The target is Cas2 from Pseudomonadota, a CRISPR-associated protein that works with Cas1 to acquire new spacers.

Target sequence: MANYIVAYDLHTPGQDYKSLREAFEAYGYYYKPLRSTWLIKTTQSSEQIRNNLMRVLDSNDKLIVLKLSGEAAWTNGFDNDWLQGFLNSP

The binder is a helical miniprotein of 89 residues, which starts as: GEEEEDEEGLSPAERRARRTMRRITRKLRRLRRDLLSGKKSAEEVDRELKEVIREQAELARKERSLLSEKQIERAQIAHTEVIDALNAQ

A model of the two together, with the target as the first chain:
């Protein structure tokens, strides 16, 4: 498995954001650190993750998927133990 | 001898959650099979996939700690294969 950060910008009123949330949660290894950002752990490639998530997005929505190198830093307000465990395992 | 049944190590809740995850994985594999064989259209598979994704999300949200890493990985692979097949249509 590998670690990814996924960020998005959802533009269209009436967009079904419940389906997007459910698509992230279905990965089983996830954390939502920010309003429009998720961390996931998966065997999928960045392209596969994008293809999966774009099926629940509108044509006006934007999304980017980046594979994490493992080096990270964060301010207060996050679950330190979760983040450390996430980054310490592939 | 004694026949101590301690080998499973799983609670009833863990067994139920893991059984549910295996069922979800089987549903995903069936969707891919039905799409590739032509038994179901891409539109039908897409609709059913959204429902399976909803089940999977609920299980993960409520009972993630009860699931094994291997089962989560297997479900992700099966899910990916459905998405790849849909994108090839």
């Amino acid at each position: 498995m590998a670690n990814y950060i996924v960020a998005y910008d959802l533009h269209t009123p009436g967009q079904d954001y419940k389906s997007l949330r459910e698509a992230f949660e279905a990965y089983g290894y996830y954390y939502k650190p920010l309003r429009s950002t998720w961390l996931i752990k998966t065997t999928q490639s960045s392209e596969q993750i994008r293809n999966n998530l774009m099926r629940v997005l509108d044509s006006n929505d934007k999304l980017i998927v980046l594979k994490l190198s493992g080096e990270a830093a964060w301010t207060n307000g996050f679950d330190n133990d979760w983040l450390q465990g996430f980054l310490n395992s592939p | 001898g004694e026949e101590e049944e301690d080998e499973e190590g799983l609670s009833p809740a863990e067994r139920r959650a893991r059984r549910t995850m295996r069922r979800i994985t089987r549903k995903l594999r069936r969707l891919r099979r039905d799409l590739l064989s032509g038994k179901k259209s891409a539109e039908e598979v897409d609709r059913e996939l959204k429902e399976v994704i909803r089940e999977q999300a609920e299980l993960a949200r409520k009972e993630r700690s009860l699931l094994s890493e291997k089962q989560i990985e297997r479900a992700q692979i099966a899910h990916t294969e459905v998405i790849d097949a849909l994108n090839a249509q």

The site spans two target helices and the strands and loops beside them. One helix carries acidic Glu22 and Glu25, followed by Ala26 and Tyr27, and leads into Gly28, Tyr29 and Tyr30. The other presents polar Gln48, Asn51, Asn52 and Arg55. Met1 and the stretch from Lys41 to Gln44 complete the surface, which the binder meets with its second and third helices.

All structures here are computational predictions, and the outcomes come from evaluating their interfaces, not from measurement.

## Round 1: His79 and Ile83

The binder's third helix receives methionine in place of His79 and asparagine in place of Ile83. The histidine hydrogen-bonds to target Asn52, while the isoleucine rests against target Asn51.

Together the replacements are predicted to improve binding, and both are carried forward. Met79 lies against target Tyr27, and Asn83 takes over the hydrogen bond to Asn52 while also packing against it. A nonpolar chain beside a ring and an amide beside an amide are both plausible gains, but their contributions cannot be separated.

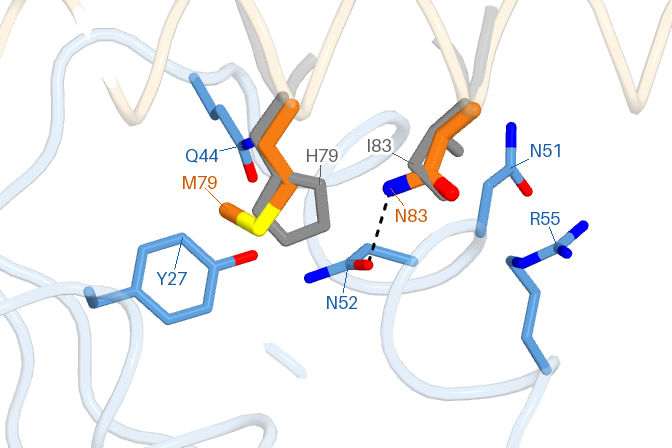
Methionine in place of His79 and asparagine in place of Ile83 near target Tyr27, Asn51 and Asn52, with old side chains gray, new ones orange and target residues blue. Here and below, any dashes link polar atoms that lie close in one sampled model; only those that persist from model to model count as bonds in the text.

## Round 2: Arg61 and Asn83

This round puts histidine in place of Arg61 and tyrosine in place of Asn83. Arg61, on the binder's second helix, forms a salt bridge with target Glu25, and Asn83 bonds to target Asn52.

The variant is predicted to bind more weakly than the best design so far and is set aside. His61 only grazes target Glu25 and Tyr30, while Tyr83 leans on target Asn52 and Arg55 without a hydrogen bond. Either lost polar interaction could be responsible.

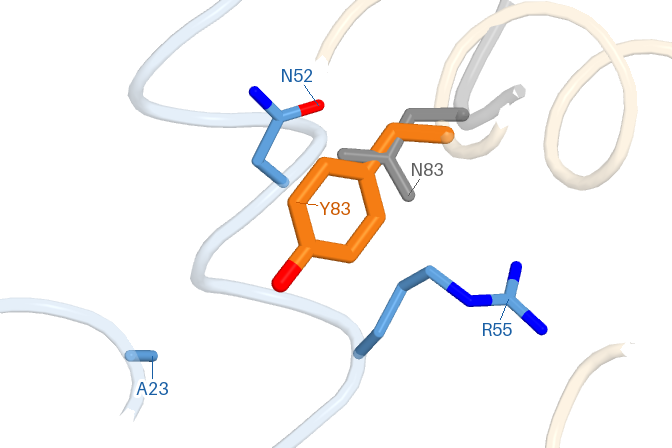
Tyrosine in place of Asn83, with target Ala23, Asn52 and Arg55.

## Round 3: Asp84

Asparagine in place of Asp84 removes a negative charge from the binder's third helix, at a position now in only faint contact with target Gln48.

The replacement is predicted to diminish binding, so aspartate stays. Asn84 makes the same faint contact, and elsewhere binder Ile53 loses its packing against target Ala26. The local contacts offer no clear explanation.

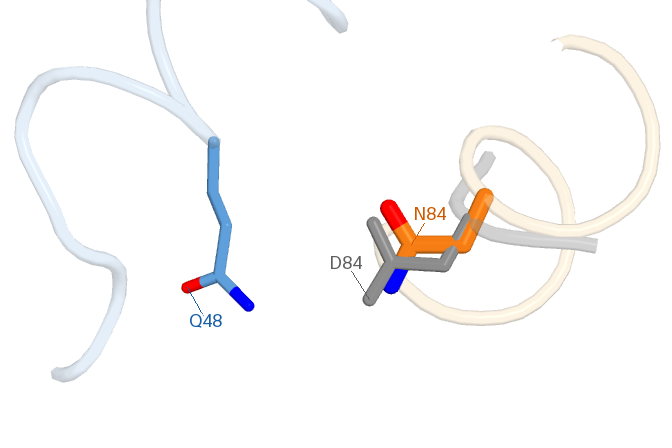
Asparagine in place of Asp84, beside target Gln48.

## Round 4: Leu86

Near the end of the binder's third helix, Leu86 lies against target Arg55. Glycine in place of Leu86 removes that side chain.

Binding is predicted to be much weaker, and leucine is retained. Gly86 has no lasting contact with the target, and binder Ile53 again comes away from target Ala26. The leucine probably covers the hydrocarbon part of the arginine, and flexible glycine may also loosen the helix.

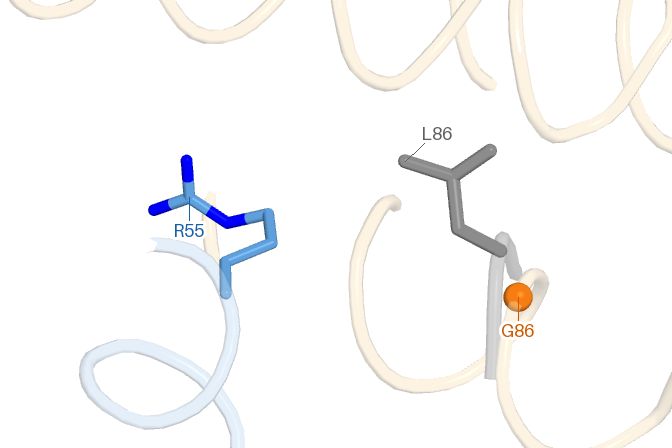
Glycine in place of Leu86, beside target Arg55.

## Round 5: Gln56 and Glu69

The binder takes glutamate in place of Gln56 and leucine in place of Glu69. Gln56, on the second helix, sits against target Ala26 and hydrogen-bonds to its backbone. Glu69, on the third, just brushes target Met1 and Tyr29.

The pair is predicted to destabilize the complex severely and is dropped. No reliable binding arrangement emerges. A new negative charge near backbone carbonyls and an acidic target helix is a plausible cause, although Leu69 may contribute.

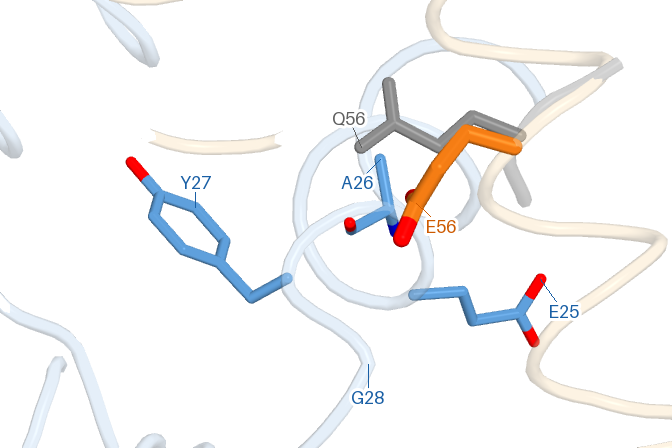
Glutamate in place of Gln56, overlaid on the earlier design's pose, with target Glu25 through Gly28.

## Round 6: Ala57

Arginine in place of Ala57 puts a long, positive side chain on the binder's second helix, where a methyl group meets target Glu22 and Glu25.

This is predicted to impair binding greatly, and alanine remains. The binder can no longer be placed on the target with confidence. Although the charges look complementary, there is probably too little room for arginine between the helices.

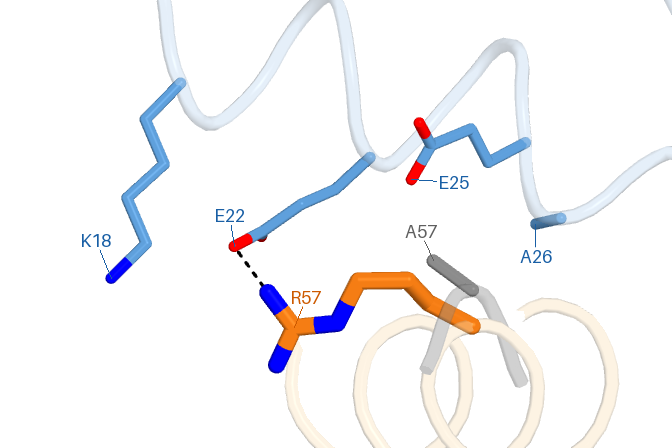
Arginine in place of Ala57, with target Lys18, Glu22, Glu25 and Ala26.

## Round 7: Gln56

Tryptophan in place of Gln56 exchanges the binder amide that bonds to the backbone of target Ala26 for a large aromatic group.

The resulting design is predicted to bind far more weakly and is not kept. Trp56 contacts target Ala26 and Tyr27 but lacks the hydrogen bond. Binder Ile53 and Asn87 gain contacts with target Glu22 and Arg55, respectively, while binder Arg61 loses its packing against Glu25. These scattered shifts suggest that the bulky ring disturbs how the helices sit.

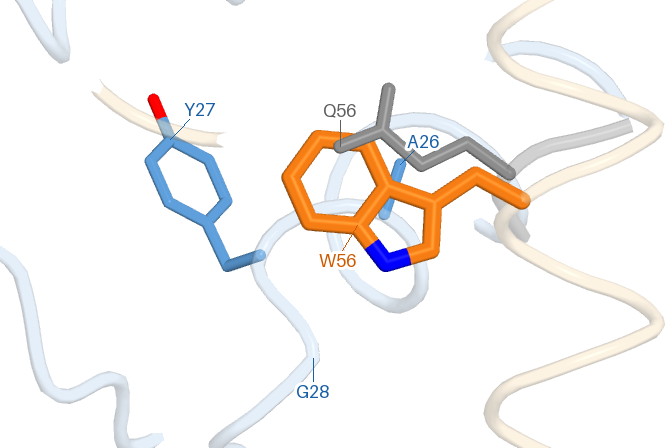
Tryptophan in place of Gln56, with target Ala26, Tyr27 and Gly28.

## Round 8: Glu73

On the binder's third helix, Glu73 rests against target Met1 and Thr43. Aspartate in place of Glu73 keeps the charge on a chain one carbon shorter.

The shortening is predicted to diminish binding, so glutamate is kept. Asp73 scarcely reaches Met1, and binder Gln76 loses its hydrogen bond to the Thr43 backbone. With charge unchanged, reach seems the likely difference.

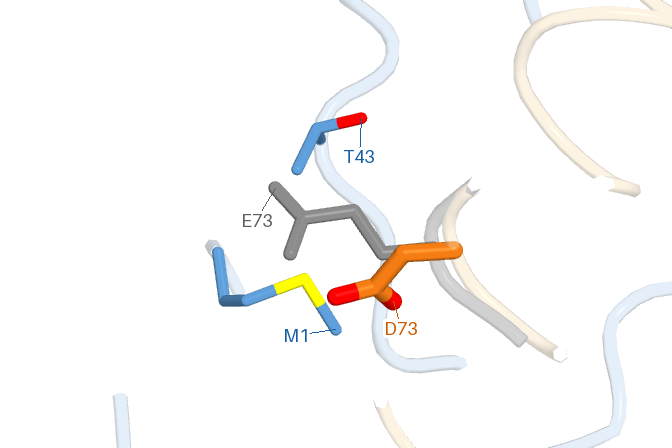
Aspartate in place of Glu73, with target Met1 and Thr43.

## Round 9: Leu49

Isoleucine in place of Leu49 moves a side-chain branch closer to the backbone of the binder's second helix. The leucine has only glancing contact with target Arg55.

The change is predicted to impair binding and is discarded. Binder Ile49 and Lys50 now press against Arg55, and binder Ile53 shifts from target Ala26 to Glu22 and Ala23. Binder Arg54 escapes the like charge of target Lys18 but loses its salt bridge with Glu22. The added packing apparently fails to repay what the rearrangement costs.

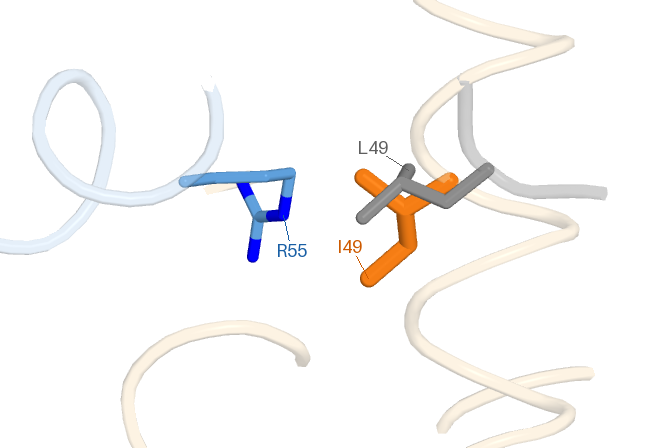
Isoleucine in place of Leu49, beside target Arg55.

## Round 10: Glu73

Isoleucine in place of Glu73 offers a branched, nonpolar side chain where the binder's glutamate meets target Met1 and Thr43.

The complex is predicted to be strongly destabilized, and Glu73 stays. Ile73 finds no steady partner on the target. As with aspartate, the shorter chain probably cannot span the gap, and the loss of polarity may add to the cost.

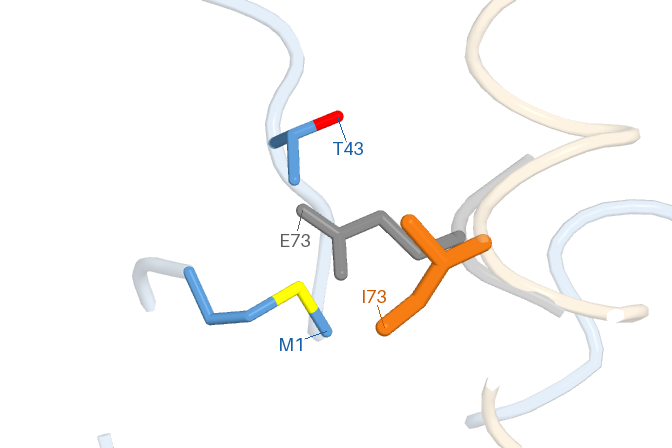
Isoleucine in place of Glu73, with target Met1 and Thr43.

## Round 11: Gln76

This round tries glutamate in place of Gln76 on the binder's third helix. The glutamine nestles against target Tyr27 and Thr42, hydrogen-bonding to Thr42 and to the backbone of Tyr27, Lys41 and Thr43.

The variant is predicted to bind much more weakly and is set aside, with no dependable placement on the target. Glutamate has nearly the same shape as glutamine but cannot donate hydrogen bonds. It would probably bury a charge against carbonyl oxygens that need a donor.

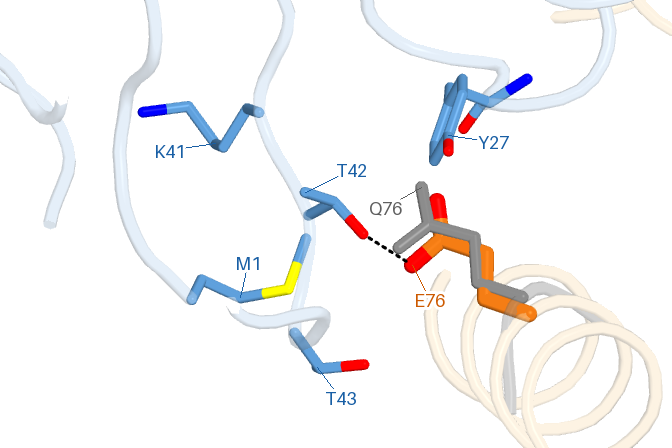
Glutamate in place of Gln76, with target Tyr27, Lys41, Thr42 and Thr43.

## Round 12: Gln76

Tyrosine in place of Gln76 brings a ring and a hydroxyl to the binder position that links target Tyr27 with Lys41 through Thr43.

The replacement is predicted to diminish binding sharply, so glutamine remains. The modelled complex is again uncertain. Tyrosine can donate a hydrogen bond, but its size and rigidity probably prevent it from reproducing the amide's geometry.

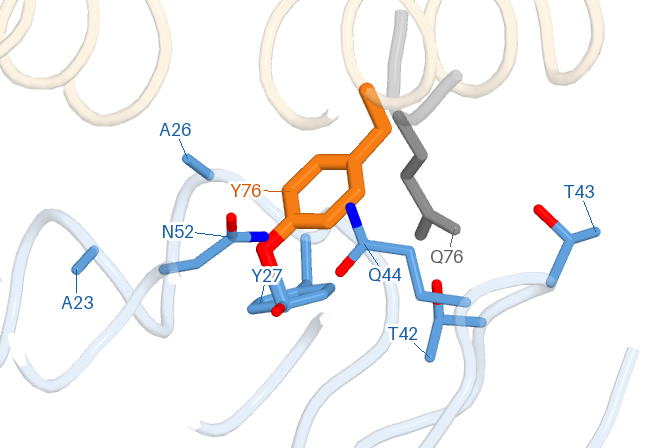
Tyrosine in place of Gln76, with target Tyr27, Thr42, Thr43 and Gln44.

## Round 13: Arg54 and Gln76

Lysine in place of Arg54 is combined with glutamate in place of Gln76. Arg54, on the binder's second helix, pairs with target Glu22 close to positive Lys18, while Gln76 bonds to target Tyr27 and Lys41 through Thr43.

The combination is predicted to impair binding severely, and neither replacement is kept. No convincing bound position is found. Glu76 alone has a similar effect in round 11, so this result says little about Lys54.

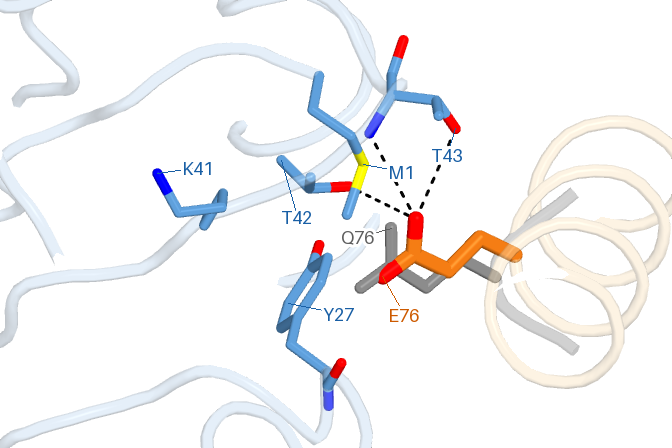
Glutamate in place of Gln76, with target Met1, Tyr27 and Lys41 through Thr43.

## Round 14: Ala60

Asparagine in place of Ala60 adds an amide to the binder's second helix. The alanine only skims target Glu25, Gly28 and Tyr30.

This is predicted to stabilize the complex, and Asn60 joins Met79 and Asn83 in the best design so far. It fits against Gly28 and hydrogen-bonds to the backbone of target Glu25 and Ala26. Binder Ile53 gains contact with target Glu22, although Gln76 loses its bond to target Thr43. The amide appears to fill spare room and satisfy exposed carbonyls at the end of the target helix.

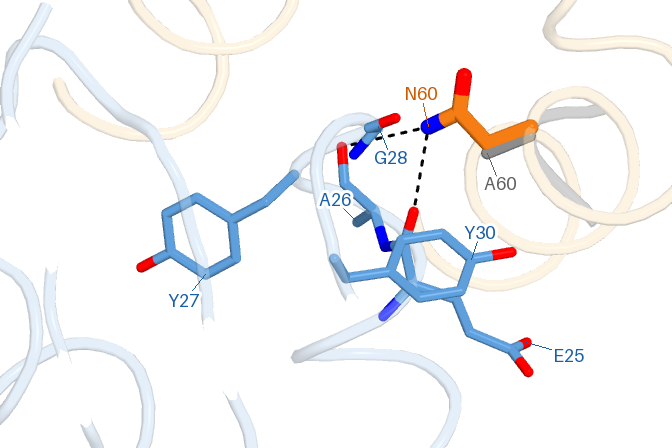
Asparagine in place of Ala60, with target Glu25, Ala26, Gly28 and Tyr30.

## Round 15: Ile53

Ile53, on the binder's second helix, now lies across target Glu22 and Ala26. Serine in place of Ile53 makes this side chain small and polar.

Weaker binding is predicted, and isoleucine is retained. Ser53 hardly reaches either residue. New contacts elsewhere, from binder Glu69 to target Tyr29 and from binder Asn87 to target Asn51, seem not to compensate for the lost nonpolar packing.

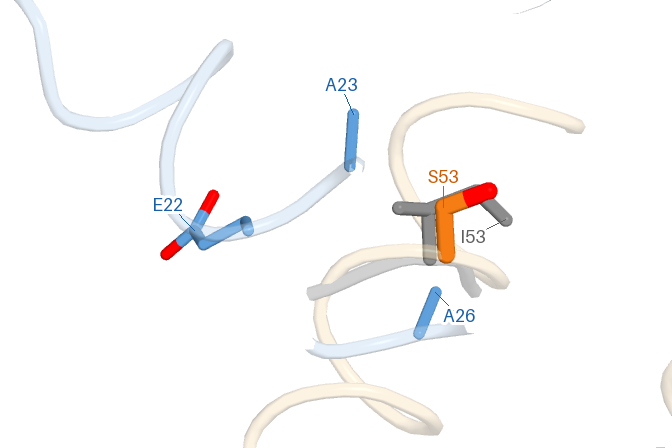
Serine in place of Ile53, with target Glu22, Ala23 and Ala26.

## Round 16: Gln56

Leucine in place of Gln56 puts a medium-sized hydrocarbon where the binder's glutamine touches target Ala26 and bonds to its backbone.

The replacement is predicted to boost binding and is kept. Leu56 retains the packing against Ala26 without the hydrogen bond. Binder Asn87 gains packing against target Asn51, while Ile53 and Glu73 lose theirs against target Glu22 and Thr43. Leucine plausibly suits the alanine's methyl group while avoiding glutamate's charge and tryptophan's bulk. Binder Asn60, absent when those were tried, now bonds to the Ala26 backbone and may make the glutamine dispensable.

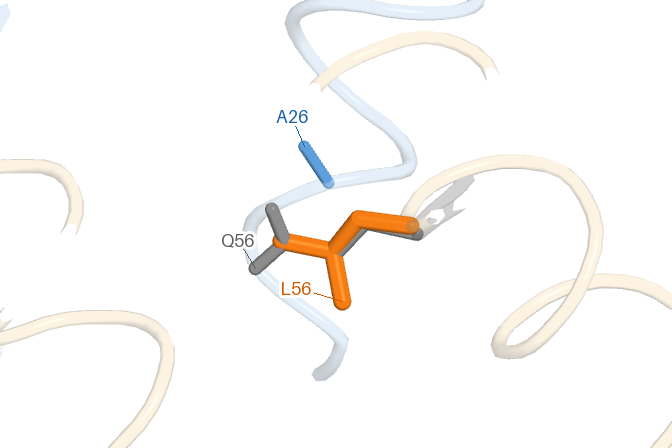
Leucine in place of Gln56, beside target Ala26.

## The resulting design

The best design overall carries Leu56, Asn60, Met79 and Asn83. It is predicted to bind far more tightly than the starting design, and its interface is modelled with confidence.

Final sequence: GEEEEDEEGLSPAERRARRTMRRITRKLRRLRRDLLSGKKSAEEVDRELKEVIRELAELNRKERSLLSEKQIERAQIAMTEVNDALNAQ

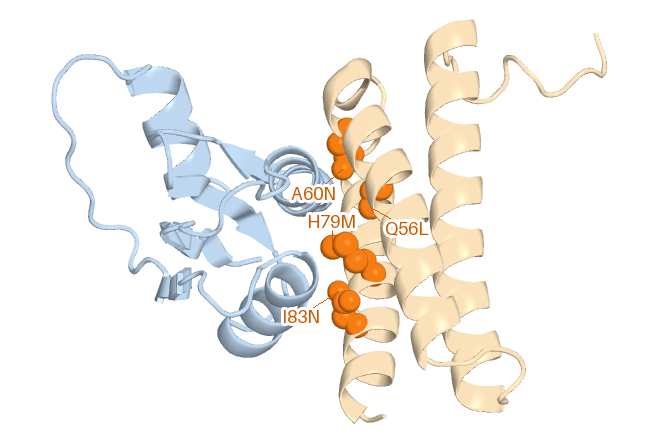
The whole final complex, with the target pale blue, the binder pale orange and side chains that differ from the start as orange spheres.

The predictions favor a binder that offers neutral amides to the exposed backbone of Cas2. Binder Gln76 links target Tyr27, Lys41 and Thr42, and Asn60 bonds to the helix end at target Glu25 and Ala26. Around them, moderately sized nonpolar side chains are preferred: Ile53 and Leu56 against target Ala26, and Leu86 against target Arg55. Binder position 57 appears to need a small residue, and position 73 the reach of glutamate toward target Met1. Met79 and Asn83 are favored as a pair, facing target Tyr27 and Asn52. Salt bridges from binder Asp46, Arg54 and Arg61 to target Arg55, Glu22 and Glu25 accompany these contacts, though none is tested alone.

On the binder, the predictions argue against glutamate or tyrosine at 76, arginine at 57, tryptophan at 56, and shorter side chains at 53, 73 or 86. They also favor keeping Leu49 and Asp84, where even conservative replacements are predicted to weaken binding.